The target was a 2'-5' RNA ligase family protein from Bacteroidota.

Target sequence: MTVKKYFLAIVIPPPLFEKVEAVKQKLFEQNSLKGALRSPAHITLHRPFEWKEEKENELIETLSAFNFTPTFNVELNNFSFFEPRVIYVDVVPNNDLLNLYNALKLHAKKELKLFNEVNDMRGYHPHVTVAFRDLKKPMFYELKTCFENEKLTGIFAINNFSLLKLEKKWEVLKTFSFNNL

Starting minibinder sequence: SLSDDDSDFGIEDFPQYVPPNSELEKKLQAYLASLSDEELDRLYAEADGDAGPELFNRIVAALQ

Folding the sequences together gives this model.
């Protein structure tokens, strides 16, 4: 019996995918930061959870049953910071995205018995991380002065979410489309 | 940690889970900024996994 780690996310589509990945690659080349390189550019919908790998098909089938009706747009809006150790591309507030997050959280709780996305005293702050984990405070504050005025913007349509699985890196295992017309 | 040979702590994207621009988010960030890197490393290692939400709920409750 093997337990593996998974999470649910919106993977950033081209051409914004390449723009975000280029930022992460530059941070690796110039600052030796590689924490964010372990996953494709994404917006988290459900924090990591454990699942028995021999039951992976049941996980996929249950997520395939999830329905969400509106296709909607998401807008990225430059760099922001969660002090003192996270740099991210911010997401413009979006009620459809919040509704997707809440619907998927409820689906995961009810159908998969996943409780680690408990809605208590904290809310949802969608973002696309470009540096964390191996980013320490002195370098964070140096980079903050550089990124405060840097631009990265764009709009993309959302009509799916993905299940990522941790192997050597986080890899997309399955993508699920909304509106199974 | 992510199972690489130079891995850091934790496997989450980051346990940052607060409403945007809220007074609570500001207080949480100020608190975290007051900690040393060593303290933050320990906090994030404890926060990784199923216990993370409860840890941050206790911190948030203390900040109110």
């Amino acid at each position: 019996m093997t337990v593996k780690k998974y999470f649910l996310a919106i993977v950033i589509p081209p051409p914004l995918f390449e723009k975000v990945e280029a930022v992460k690659q530059k941070l690796f080349e110039q600052n030796s930061l590689k924490g964010a390189l372990r996953s494709p550019a994404h917006i988290t919908l459900h924090r990591p959870f454990e699942w028995k790998e021999e039951k992976e098909n049941e996980l996929i089938e249950t997520l395939s049953a999830f329905n969400f009706t509106p296709t909607f747009n998401v807008e990225l809006n430059n760099f922001s910071f969660f002090e003192p150790r996270v740099i991210y591309v911010d997401v413009v507030p979006n009620n459809d995205l919040l509704n997707l997050y809440n619907a998927l959280k409820l689906h995961a709780k009810k159908e998969l018995k996943l409780f680690n996305e408990v809605n208590d005293m904290r809310g949802y702050h969608p973002h696309v991380t470009v540096a964390f984990r191996d980013l320490k405070k002195p370098m964070f504050y140096e980079l903050k002065t550089c990124f405060e005025n840097e631009k990265l913007t764009g709009i993309f349509a959302i009509n799916n979410f993905s299940l990522l699985k941790l192997e050597k890196k986080w890899e997309v295992l399955k993508t699920f489309s909304f509106n199974n017309l | 940690s992510l199972s690489d040979d130079d891995s850091d702590f934790g496997i989450e994207d980051f346990p940052q889970y607060v409403p945007p621009n809220s007074e609570l988010e500001k207080k949480l960030q100020a608190y975290l900024a007051s900690l040393s890197d060593e303290e933050l490393d320990r906090l994030y290692a404890e926060a990784d996994g199923d216990a993370g939400p409860e840890l941050f709920n206790r911190i948030v409750a203390a900040l109110q």

None of the binders was made or assayed, and all structures and effects on binding are predictions.

The binder substitution L28→V, in helix 2, was predicted to be harmful, and the starting design remained the running best. Leucine had made no consistent target contact, while valine only grazed target R122. The binder shifted and its P53 left target R47, but the local contacts did not explain the result.

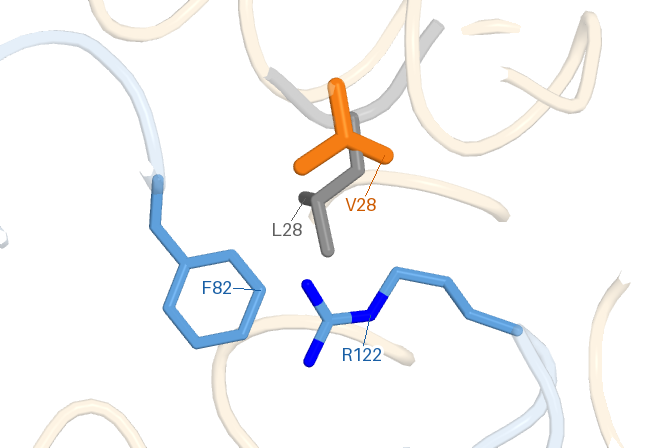
L28→V near target F82 and R122, with the old side chain gray, the new one orange and target residues blue. Throughout, dashed lines are the polar contacts of just the one model drawn; the text goes by what most predictions agree on, which may be fewer bonds.

L2→I was predicted to be harmless, though no improvement, and was not retained. The binder's placement changed, but neither side chain in this N-terminal loop engaged the target steadily.

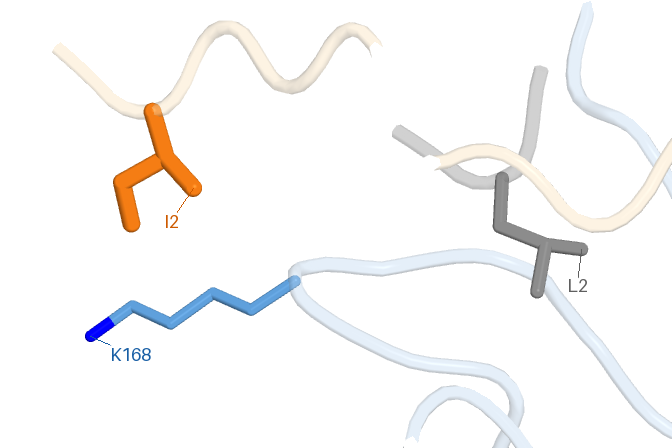
L2→I near target K168, with the old binder overlaid on the new pose.

In helix 1, D13→M was predicted to be very helpful and gave the new running best. Aspartate had hydrogen-bonded to target H42 and T44, whereas methionine lay against target R47. The binder settled differently, its F9, E12 and P15 gaining contacts with target W170, F132 and F82, respectively. A nonpolar side chain may have suited the aliphatic stem of R47 while avoiding the cost of burying a charge.

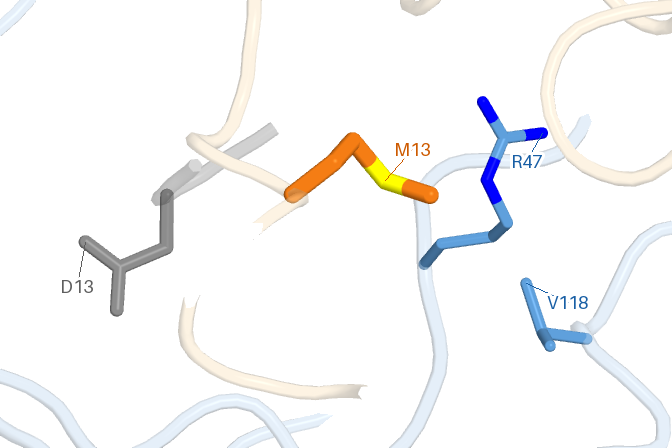
D13→M near target R47 and V118, with the old binder overlaid on the new pose.

Together, D37→W and Y44→D in helix 3 were predicted to be very harmful. Binder D37 had formed a salt bridge with target R85, against which binder Y44 also rested. The variant could not be placed reliably on the target, and the two effects could not be separated.

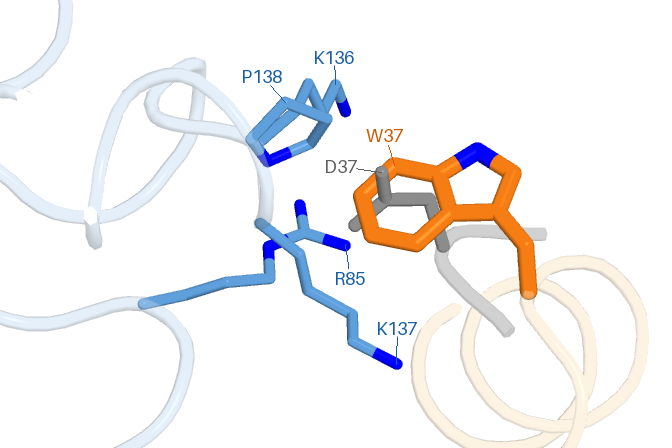
D37→W overlaid on the earlier pose, beside target R85, K136, K137 and P138.

Q16→P was predicted to be harmful. Glutamine had contacted target T44 and Y124, and its backbone had hydrogen-bonded to that of target H125. Proline, which lacks an amide hydrogen and restricts the backbone, lost these interactions and met target F82 instead. Neighboring binder Y17 also lost its hold on target E117.

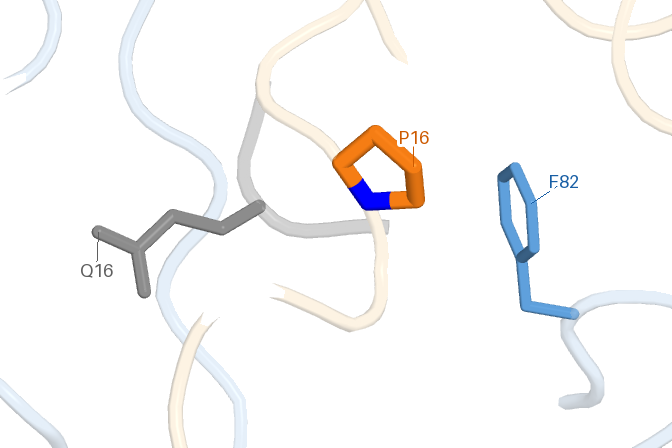
Q16→P near target F82, with the old binder overlaid on the new pose.

A design combining Q16→F with L28→W was also predicted to be harmful. Phenylalanine preserved the glutamine's contacts and added target Y101, but tryptophan gave up the contact that L28 now made with target F82. The backbone of binder F9 also lost its hydrogen bond to target W170. This design alone could not apportion the harm.

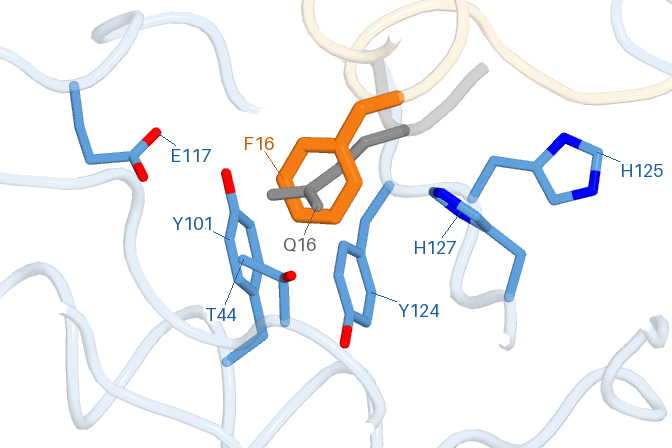
Q16→F among target T44, Y101, E117, Y124, H125 and H127.

The loop substitution F9→W was predicted to be harmless but brought no gain and was not kept. Phenylalanine had lain against target K5, L166 and W170, while tryptophan reached target R47 and P48. One set of contacts apparently compensated for the other.

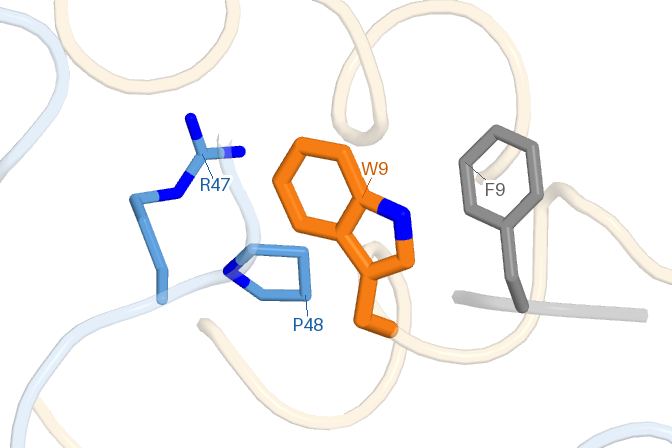
F9→W near target R47 and P48, with the old binder overlaid on the new pose.

Pairing F9→Y with Q29→A was predicted to be very harmful. Tyrosine, unlike the other aromatic residues tried there, found no stable target contact. In helix 2, alanine only brushed target E83, losing the glutamine's hydrogen bond to that residue's backbone and its contact with target F82. Either substitution could have been responsible.

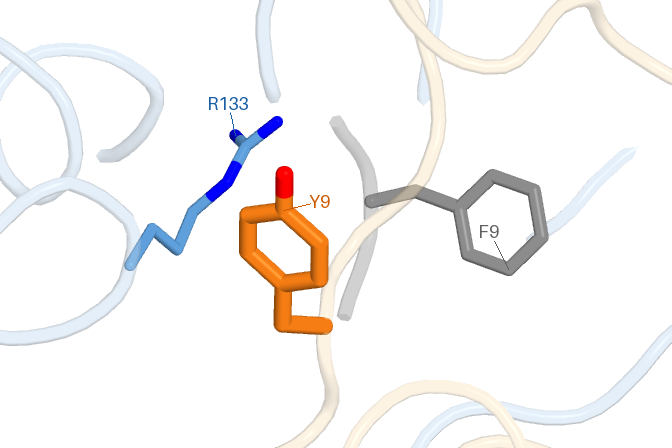
F9→Y near target R133, with the old binder overlaid on the new pose.

I11→K, in helix 1, was likewise predicted to be very harmful. Isoleucine had nestled against target F7, T44 and P48, whereas lysine lay along target F132. The binder moved, and its D48 lost a salt bridge with target R133. The largely nonpolar patch around the isoleucine probably accommodated a charge poorly.

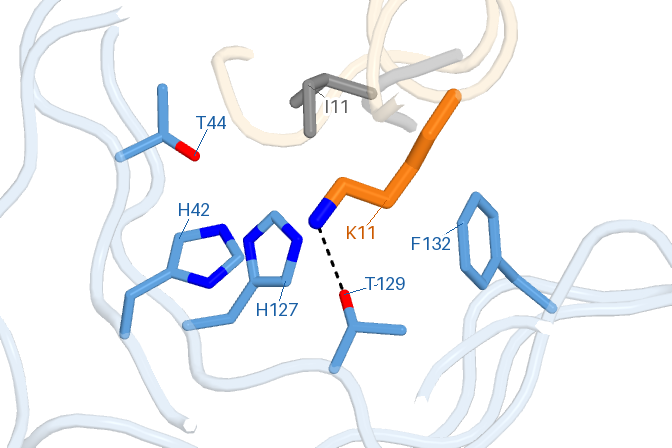
I11→K near target H42, T44, H127, T129 and F132, with the old binder overlaid on the new pose.

On its own, Q16→F was predicted to be harmful, so L28→W was not needed for a setback. The ring contacted target F82, V86, Y88, H125 and H127, and the backbone bond to H125 survived. However, binder V18 and L32 lost contact with target F82 and P84, respectively, suggesting that the ring was accommodated at other residues' expense.

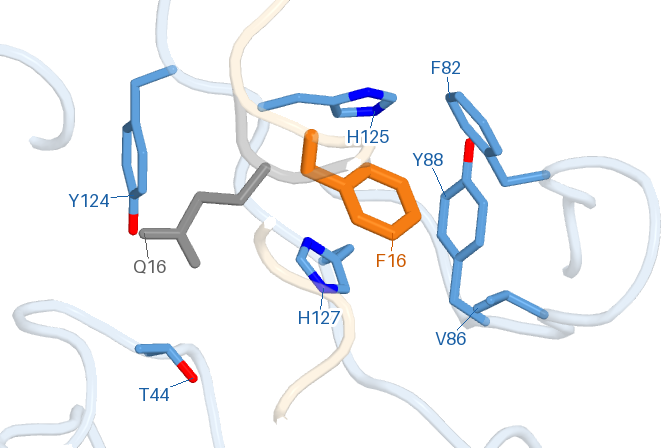
Q16→F among target T44, F82, V86, Y88, Y124, H125 and H127.

The combination of M13→L and P15→V was predicted to be helpful, and both were carried forward in the new running best. Leucine maintained the contact with target R47. Valine kept the proline's contacts with target F82 and H127 and its backbone bond to target H125, while adding packing against target V86, Y88 and H125. Fuller coverage of this largely aromatic surface may explain the gain, although neither substitution was tried alone.

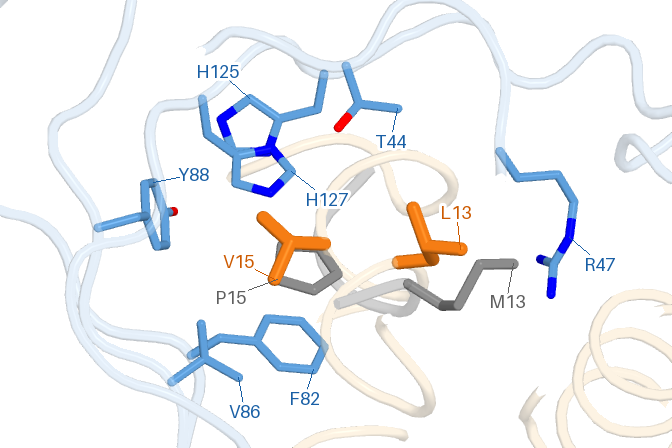
P15→V and M13→L among target T44, R47, F82, V86, Y88, H125 and H127.

Against this running best, D8→V with Q16→R was predicted to be harmful. Valine only skimmed target F132, losing the aspartate's contact with target P48 and its backbone bond to target R133. Arginine kept the backbone bond to target H125 but lost the hydrogen bond that glutamine now made to target E117. It also brought a positive charge near target R47, so repulsion may have contributed.

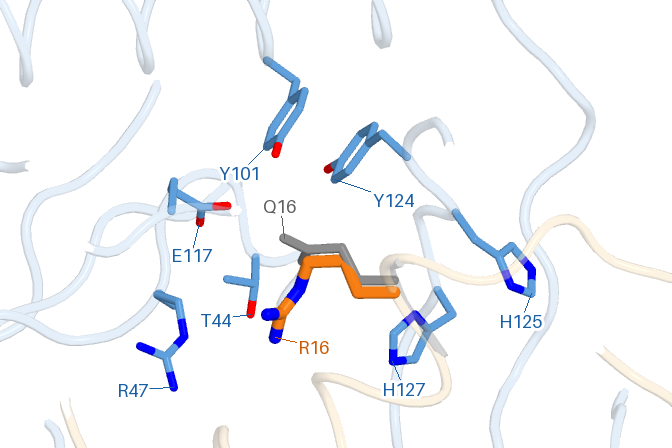
Q16→R among target T44, R47, Y101, E117, Y124, H125 and H127.

Introducing D6→E and Y17→F together was predicted to be harmful. Neither acidic residue at binder position 6 contacted the target consistently. Tyrosine had hydrogen-bonded to target R47 and E117, while phenylalanine, lacking the hydroxyl, simply rested against target Y101 and V118. The missing bonds were a plausible cause, though not an isolated one.

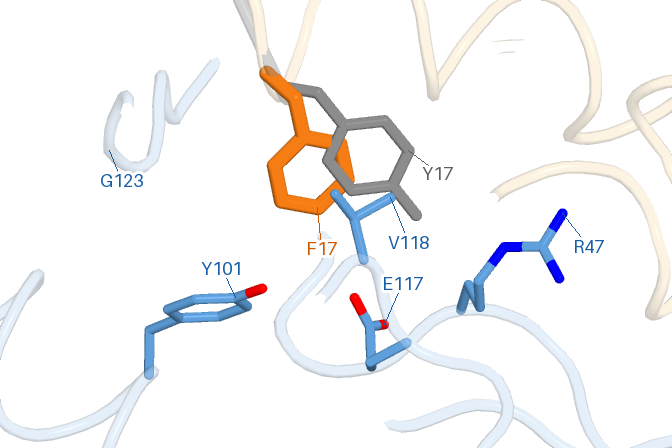
Y17→F near target R47, Y101, E117, V118 and G123.

Y44→I was predicted to be harmful. The tyrosine had spanned target R85, F132 and R133, but isoleucine scarcely reached R85. A broad ring, able to lie against both arginine and aromatic side chains, probably fitted this surface better than a short, branched group.

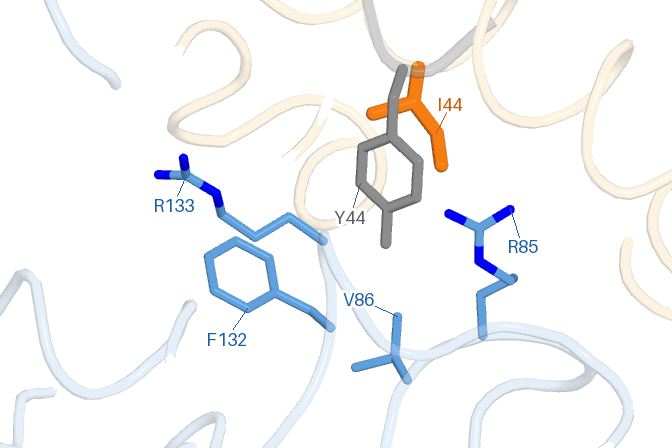
Y44→I near target R85, V86, F132 and R133.

Y17→F, this time accompanied by V60→L, was again predicted to be harmful. Either residue at position 60, in helix 4, made only marginal contact with target R122, while phenylalanine once more lost the hydrogen bonds to target R47 and E117. The recurrence with a different partner strengthened the case for the hydroxyl without proving it.

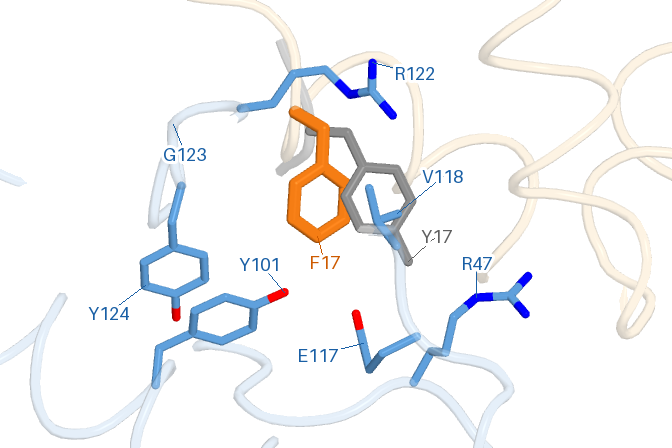
Y17→F among target R47, Y101, E117, V118, R122, G123 and Y124.

In helix 3, L40→Q was predicted to be harmful. Leucine had lain against target R85 and K137, and glutamine kept R85 but exchanged K137 for target P84. Binder Q16 also lost its bond to target E117. The hydrocarbon stems of the basic target residues may have favored a nonpolar neighbor over an amide.

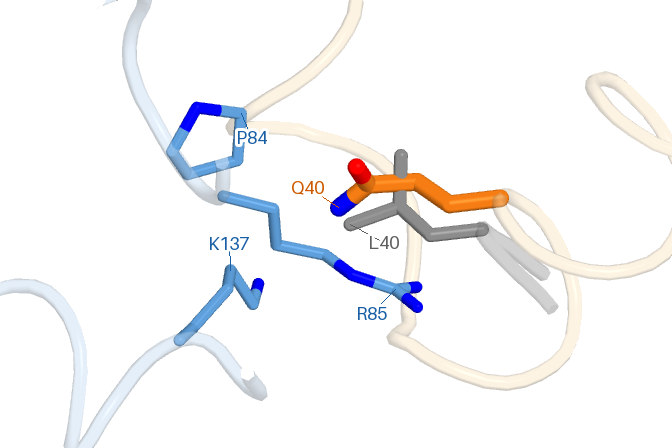
L40→Q near target P84, R85 and K137.

The loop substitution P20→V was predicted to be harmful. Both residues touched target H125, so the local contacts offered no explanation, although proline may have stiffened the loop. Binder D8 lost contact with target P48, and binder F9 with target F132, but several unrelated designs shared these changes.

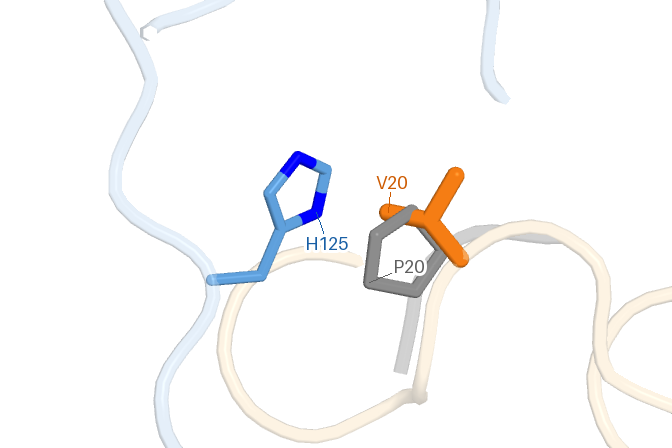
P20→V beside target H125.

D37→H was predicted to be very harmful. Histidine stayed against target K136 and K137 and reached target P138, but lost the salt bridge to target R85 and the hydrogen bonds to R85 and the K137 backbone. This basic patch appeared to need a compact negative charge, a reading consistent with the earlier design containing D37→W.

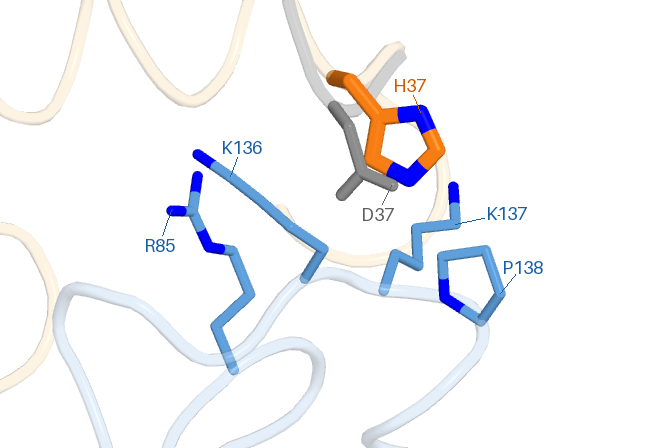
D37→H near target R85, K136, K137 and P138.

The best design overall differed from the start by D13→L, reached through methionine, and P15→V, and it ranked far above the start in predicted binding.

Final sequence: SLSDDDSDFGIELFVQYVPPNSELEKKLQAYLASLSDEELDRLYAEADGDAGPELFNRIVAALQ

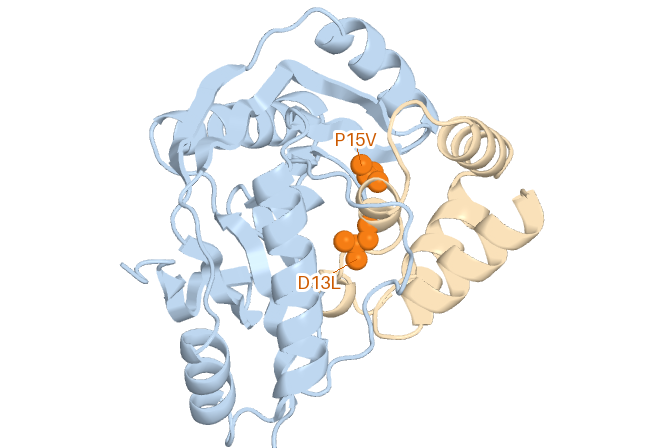
The final complex, with the target pale blue, the binder pale orange and the side chains from D13→L and P15→V as orange spheres.

Taken together, the predictions favored a binder whose first helix combined nonpolar packing with specific hydrogen bonds. This meant leucine or methionine at position 13 against target R47 and, alongside L13, valine at position 15 against target F82, V86 and Y88. Glutamine was preferred at position 16, pairing with the backbone of target H125, and tyrosine apparently at position 17, bonding to target R47 and E117. Across the target's basic surface around R85, R133 and K137, the predictions favored an acidic D37, an aliphatic L40 and an aromatic Y44 in binder helix 3. Binder position 9 accepted phenylalanine or tryptophan, while P20 and L28 were both preferred to valine. The changes to avoid in the binder, as modelled, were lysine at position 11, aspartate at 13, proline or a bulky aromatic or basic residue at 16, and loss of the carboxylate at 37.